# Design review: an antibody Fv against an Anaerococcus helix-turn-helix protein

The target is a DNA-binding helix-turn-helix protein from Anaerococcus, and the sequence used may be a single domain of it.

Target sequence: MIVIADNNIRVLRAMKNVSQKELAKAVGVSQQTISTAENTSRMSLTTAKKIADYFDVKIDDIFLNKNTILNVNN

Starting Fv: VH: EVQLVQSGAEVKKPGESLKISCKGSGYTFTKKWIGWVRQMPGKGLEWMGIIDAGDSNARYSPSFQGQVTISADKSITTAYLQWSSLKASDTAMYYCARASIYMLLAFDYWGQGTLVTVSS VL: DIVMTQTPLSSPVTLGQPASISCRSSQSLEQIPGSFALSWLQQRPGQPPRLLIYKASERASGVPDRFSGSGAGTDFTLKISRVEAEDVGVYYCMQSRQDPWTFGGGTKVEIK

Modelled complex:
């Protein structure tokens, strides 16, 4: 089993106290696009730039500097 | 150049209202946060609350909830702190300060302070 | 509330000698993995506070490199490698991890 958590979107939303829906509206994408980005780190460069601009951070601040892959043997 | 300029010192009586201001310049006002910090004479710093200048969502310390109102007017890049009824115990220096998410909301620029004196 | 305990309360220092200020929080200040919502402020006599350090160890713009921050979790330190006359004032740690944001009680640095 592989679990990847390689972005800070959930933390950044909490700091700004906004929901996925509110972020989606502010950025001009669907709520599903935000949910996918947050849960999988899969997003277009355009979406990443819009999210970074909304939080006033660099794109690198959205992503962890190293990917953490957790292998759980059960 | 980032600047936060506060309104001038105030001398008031108990029961009077007051609204003090903090005008930001040299940056995109709506991308940052403005917090308010109280310093009573000879004492340390107390966080009163903060406002997201982008959406005007304010949060308060429980010690100040219901005692003050924090607001912002993005058209003139100005944040406000106001009391509906001052008490003598409100005598203090009041600072506004800017915060940003990328610094994990540290206060990176501070206003010069507004001295509020409330006495009979 | 996160309690911030700052020591010492007063730090008289000979010019050119180091000063060290400790700040301990009642809860972890980690906001993002490896990054802490802990900052250090300097307040010179009669002046507003000034940011020195953010994220526990990052110097703010224009802050001399004799100021350094370190620590993680709940235990943080501000160091001044060589105290200068202009460093006289009160130093505060602050956490912005959790509402309400809270400050340490302050450390007065003075020249003896």
């Amino acid at each position: 089993m592989i679990v990847i958590a390689d972005n800070n979107i959930r933390v950044l939303r909490a700091m700004k106290n906004v929901s996925q829906k509110e972020l989606a509206k502010a950025v001009g994408v669907s709520q599903q696009t935000i949910s996918t980005a947050e849960n999988t780190s899969r997003m277009s460069l355009t979406t990443a730039k819009k999210i970074a601009d909304y939080f006033d951070v660099k794109i690198d601040d959205i992503f962890l500097n190293k990917n953490t892959i957790l292998n759980v043997n059960n | 150049e980032v600047q936060l300029v506060q309104s001038g010192a105030e001398v008031k009586k108990p029961g009077e209202s007051l609204k003090i201001s903090c005008k930001g310049s040299g940056y995109t006002f709506t991308k940052k946060w403005i917090g308010w910090v109280r310093q009573m004479p000879g004492k340390g710093l107390e966080w009163m609350g903060i406002i997201d200048a982008g959406d005007s969502n304010a949060r308060y310390s429980p010690s100040f909830q219901g005692q003050v109102t924090i607001s912002a007017d993005k058209s003139i890049t100005t944040a406000y702190l106001q009391w509906s009824s001052l008490k003598a115990s409100d005598t203090a220096m009041y600072y506004c300060a800017r915060a940003s998410i990328y610094m994990l909301l540290a206060f990176d620029y501070w206003g010069q302070g507004t001295l509020v004196t409330v006495s009979s | 509330d996160i309690v911030m305990t700052q020591t010492p309360l007063s730090s008289p220092v000979t010019l050119g000698q180091p000063a060290s200020i400790s700040c301990r929080s009642s809860q972890s200040l980690e906001q993002i993995p490896g990054s802490f919502a802990l900052s250090w402020l300097q307040q010179r006599p009669g002046q507003p506070p000034r940011l020195l350090i953010y994220k526990a160890s990052e110097r703010a713009s224009g802050v001399p490199d004799r100021f350094s921050g370190s620590g993680a979790g709940t235990d943080f330190t501000l160091k001044i490698s060589r105290v200068e006359a202009e460093d006289v004032g009160v130093y505060y740690c602050m956490q912005s991890r959790q509402d309400p944001w809270t400050f340490g009680g302050g450390t007065k640095v003075e020249i003896k």

The site is mostly helical, with target V11, L12, M15, K16, E22, D53, Y54, F55 and D61 in helices and N8, N17, V18, D56, V57 and L64 in loops. Binder residues are marked VH or VL, and numbering runs sequentially along each chain, without an antibody numbering scheme. All structures and binding outcomes here are computed predictions, and none has been measured. Each trial is built on and compared with the current lead, initially the starting Fv.

## The VH loops and the polar side of the site

Trial 1 makes the changes VH N57S/L105M. VH N57, in CDR-H2, only grazes target N17, while VH L105, in CDR-H3, rests against target M15. The pair is expected to weaken the complex and is set aside. The variant has no reliable modelled pose, so contacts cannot show which change is responsible.

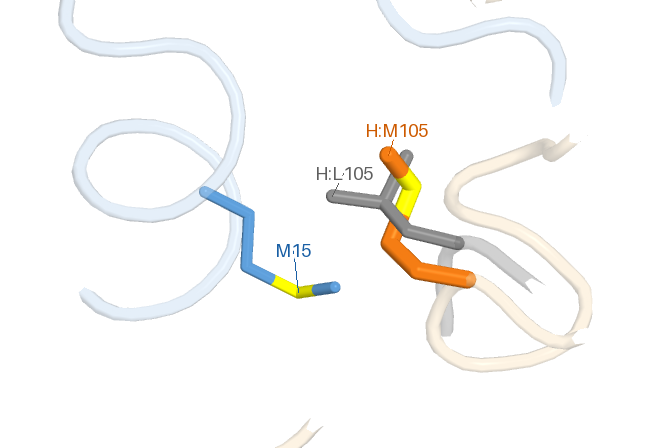
VH L105M beside target M15, with the old side chain in gray, the new one in orange and target residues in blue. Each close-up shows one of several predicted models, with close polar atoms joined by dashes; the text goes by what most predictions agree on, which may be fewer bonds.

Trial 2 tests VH K32H in CDR-H1, where the lysine forms a salt bridge with target D56. This is likely a large setback, and the lysine stays. No dependable pose emerges. Histidine is shorter and mostly uncharged at neutral pH, so loss of the salt bridge is a reasonable inference.

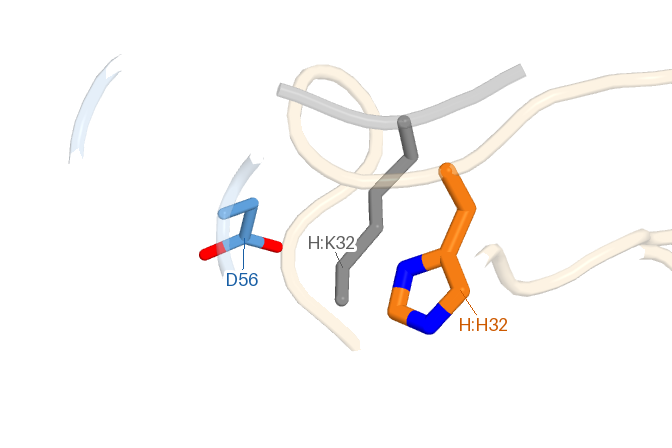
VH K32H beside target D56.

Trial 3 tries VH N57R, replacing the asparagine that grazes target N17. The predicted binding call is a gain, and this variant becomes the current lead. The arginine donates a hydrogen bond to the backbone of target N17 and forms a salt bridge with target E22. Its length and positive charge probably give it access to partners that asparagine cannot engage. Elsewhere, VH I101 picks up contact with target F55, and VL Q31 with target V11.

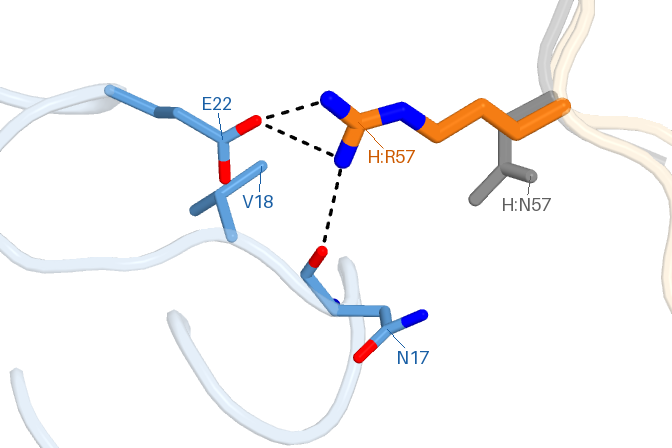
VH N57R with target N17, V18 and E22.

Trial 4 combines VH D52T/R57L in CDR-H2. VH D52 makes a salt bridge with target K16, and VH R57 engages target N17 and E22. With both changes introduced, the complex is predicted to be weaker, so neither is kept. VH T52 scarcely reaches target K16, and VH L57 has no lasting contact. VH D55 now pairs with target K16, and VH R59 hydrogen-bonds to the backbone of target M15, but these apparently do not make up for the lost interactions.

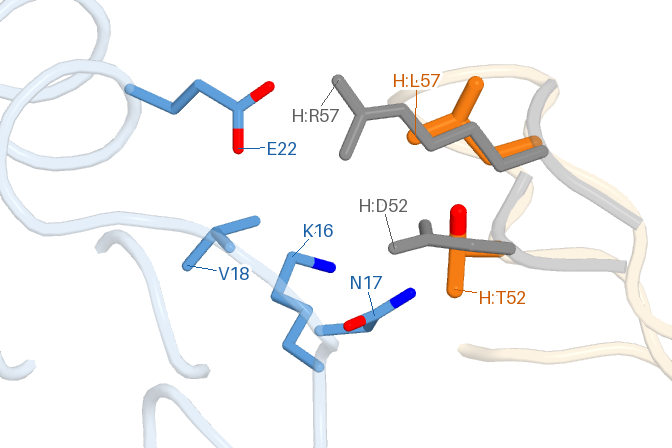
VH D52T/R57L with target K16, N17, V18 and E22.

## CDR-L1 and the CDR-H1 tryptophan

Trial 5 makes VL I32L in CDR-L1, where the isoleucine of the current lead lies against target N8. The change is expected to leave the complex about as strong as before and is not carried forward. Leucine touches target N8 and V11, while VH I101 loses target F55. The gain and the loss may offset each other.

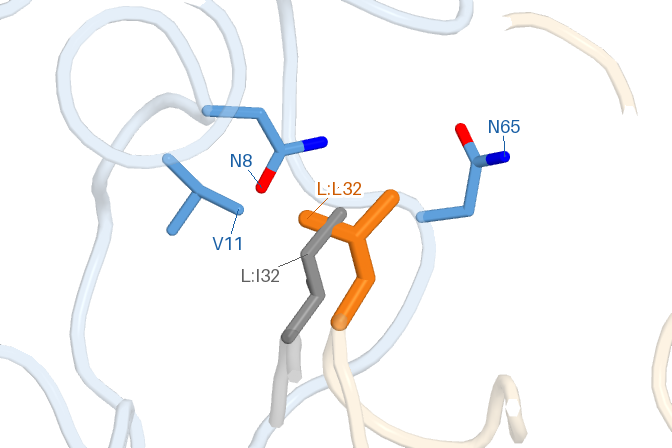
VL I32L with target N8, V11 and N65.

Trial 6 tests VH W33L/VL I32L. The tryptophan, in CDR-H1, sits against target K16, and the isoleucine against target N8. The combination is likely a wash, and the current lead stands. VH L33 makes no steady contact, VL L32 again adds target V11, and VH I101 again loses target F55. Since VL I32L alone is also neutral, the tryptophan's contact appears dispensable in this setting.

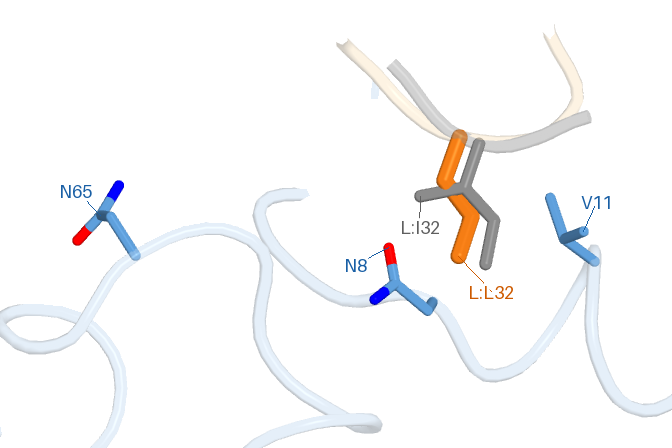
The VL I32L change of trial 6, with target N8, V11 and N65.

Trial 7 tries VL I32N, again replacing the isoleucine next to target N8. The computed binding call is a loss, so the isoleucine remains. Asparagine leaves target N8 and touches target L64 instead. A small polar amide probably suits this largely nonpolar surface less well than isoleucine or leucine does.

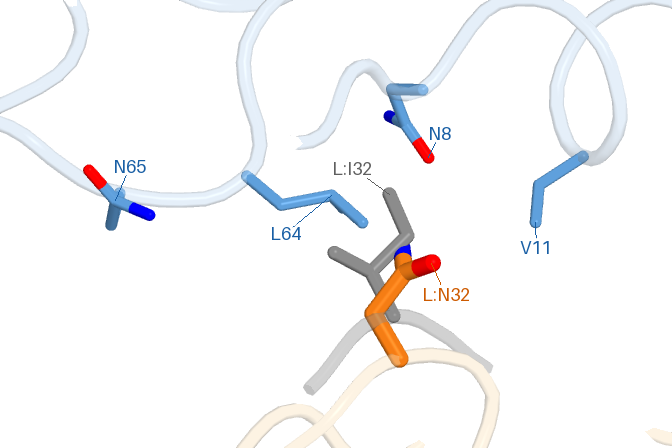
VL I32N with target N8, V11, L64 and N65.

## The loops around target M15 and K16

Trial 8 makes VH I101F in CDR-H3, where the isoleucine nestles among target M15, K16, F55 and V57. With phenylalanine in place, the modelled complex is weaker, and the change is dropped. The ring keeps target M15, K16 and F55 and reaches L12, but gives up V57. Both side chains are hydrophobic, so the likely problem is shape: a broad, flat ring may fit less well than a compact branched group.

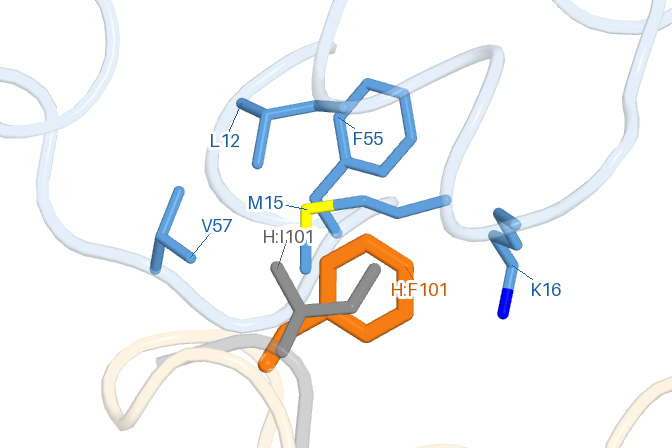
VH I101F with target L12, M15, K16, F55 and V57.

Trial 9 tests VH D52F/R57S, replacing the aspartate paired with target K16 and the arginine bonded to target N17 and E22. The pair is expected to weaken the complex greatly and is discarded. The variant cannot be placed on the target with confidence. As in trial 4, the charged partners of target K16 and E22 are removed together, and a bulky ring may add crowding, though neither change is isolated.

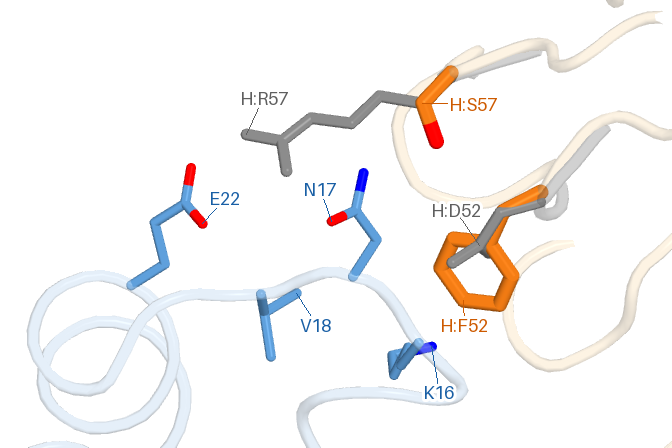
VH D52F/R57S with target K16, N17, V18 and E22.

Trial 10 combines VH W33E/VL I32H, at positions that touch target K16 and N8 respectively. This is likely a major setback, and the current lead is retained. There is no trustworthy pose to interpret. Leucine is tolerated at both positions in trial 6, which suggests that added polarity or charge is the difficulty, at one position or both.

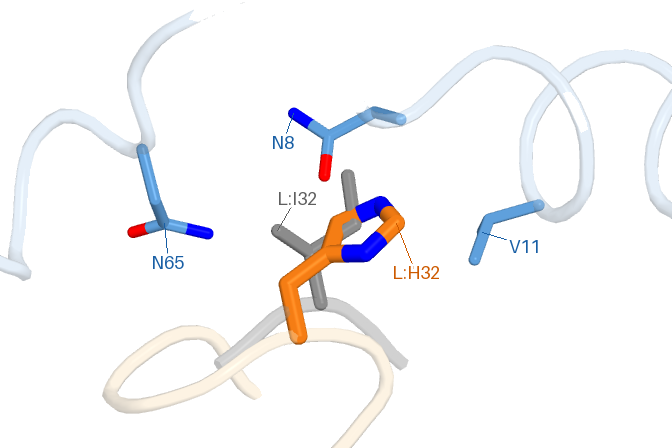
VL I32H with target N8, V11 and N65, the variant overlaid on the current lead's pose.

Trial 11 makes VH L104V, shortening a CDR-H3 side chain that leans on target M15. The predicted binding call is essentially no change, and the leucine stays. Valine still contacts target M15, so a somewhat smaller aliphatic group seems to serve equally well.

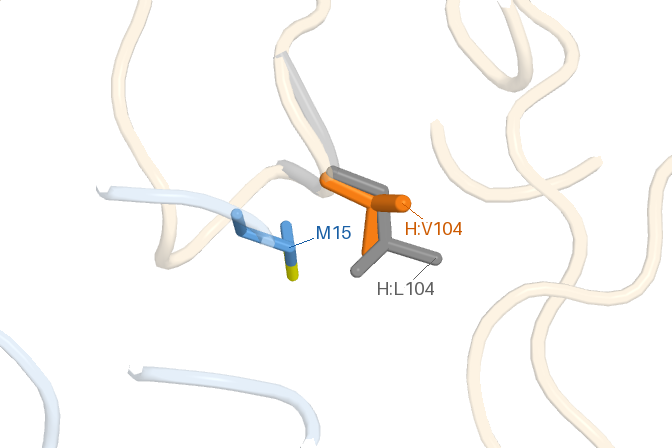
VH L104V beside target M15.

Trial 12 tries VH R57S/L105Y. The arginine bonds to target N17 and E22, and the leucine rests on target M15. When both are replaced, the complex is predicted to be much weaker, and the variant is set aside. Its pose is too uncertain to yield contacts. Serine cannot reproduce the arginine's salt bridge, and tyrosine may be too large beside target M15, but the share of each is unknown.

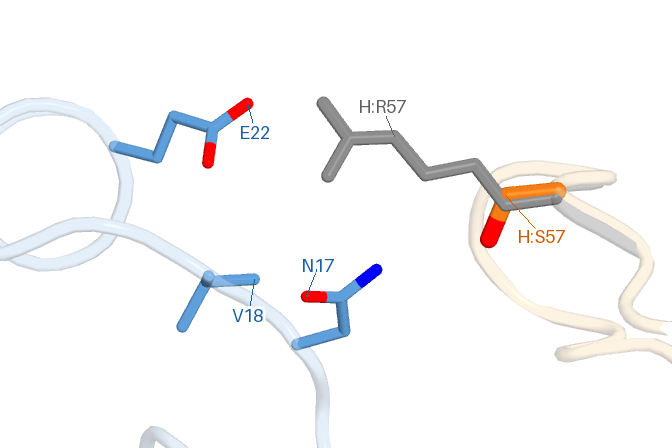
VH R57S with target N17, V18 and E22, the variant superimposed on the current lead's pose.

## The edges of the site

Trial 13 tests VH Y102G/VL I32M. The tyrosine, in CDR-H3, only brushes target D56, V57 and D61, and the isoleucine contacts target N8. The pair is expected to strengthen the complex, and both changes join VH N57R in the current lead. VL M32 spans target N8, V11 and L12, VH G102 stays in marginal contact with target D56 and V57, and VH I101 loses target F55. Flexible methionine may follow the hydrophobic helix face more closely, and removing a poorly engaged ring may let CDR-H3 settle. Neither change is tested alone, so the credit belongs to the pair.

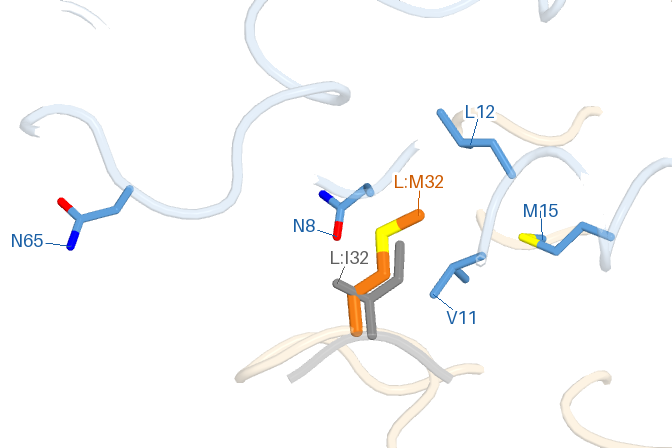
VL I32M with target N8, V11, L12, M15 and N65.

Trial 14 makes VL Q31Y in CDR-L1, where the glutamine lies across target V11 and M15. This is likely a setback, and the glutamine is kept. Tyrosine touches the same target residues, so the contacts do not explain the result.

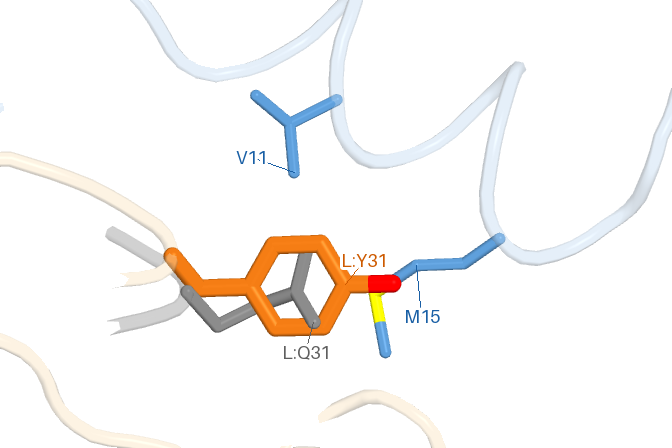
VL Q31Y with target V11 and M15.

Trial 15 tries VH D55L in CDR-H2, where the aspartate of the current lead has no persistent contact with the target. The computed binding call is a gain, and the change is carried forward. Leucine settles against target K16, which keeps its salt bridge with VH D52. Lysine has a long hydrocarbon stem, and with its charge already paired, a nonpolar neighbour is plausibly more useful than another carboxylate.

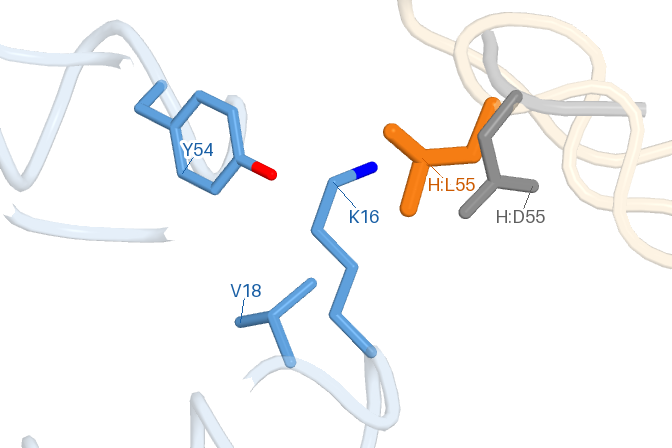
VH D55L with target K16, V18 and Y54.

## The whole interface

The best design in the series is the trial 15 variant, which carries VH D55L/N57R/Y102G and VL I32M. It is predicted to bind far better than the starting Fv, and its interface is modelled with moderate confidence.

Final Fv: VH: EVQLVQSGAEVKKPGESLKISCKGSGYTFTKKWIGWVRQMPGKGLEWMGIIDAGLSRARYSPSFQGQVTISADKSITTAYLQWSSLKASDTAMYYCARASIGMLLAFDYWGQGTLVTVSS VL: DIVMTQTPLSSPVTLGQPASISCRSSQSLEQMPGSFALSWLQQRPGQPPRLLIYKASERASGVPDRFSGSGAGTDFTLKISRVEAEDVGVYYCMQSRQDPWTFGGGTKVEIK

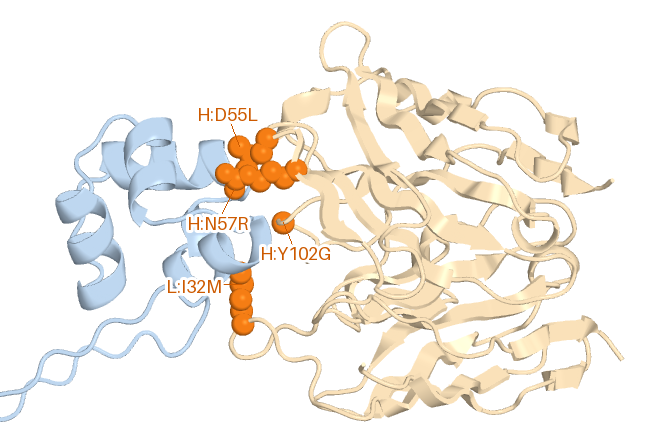
The whole final complex, with the target in pale blue, the binder in pale orange and the side chains that differ from the start as orange spheres.

The predictions favor a binder that covers target M15 and K16 with nonpolar side chains and matches the nearby charges. VH I101, L104 and L105 gather around target M15. Isoleucine is preferred to phenylalanine at VH 101, and valine is an acceptable alternative at VH 104. Target K16 is best served by an acid at VH 52 flanked by hydrophobic residues, with leucine at VH 55 and tryptophan or leucine at VH 33. Target D56 and E22 favor long, positively charged partners: lysine at VH 32 and arginine at VH 57, the latter also bonding to the backbone of target N17.

On the light chain, the predictions favor glutamine at VL 31 and a nonpolar side chain at VL 32, facing target N8, V11 and L12. Methionine there fares best, though it is only assessed together with glycine at VH 102. In the final model, VL P33 also rests on target L64, and VH K31 contacts target D56 and hydrogen-bonds to the backbone of target D53, but neither position is varied.

The predictions argue against histidine at VH 32, polar residues at VL 32, and the aromatic replacements tried at VH 101 and VL 31. They also disfavor every variant that gives up VH D52, R57 or L105. Those losses all come from paired changes, so the cost of each alone remains uncertain, and keeping these residues is the better-supported choice.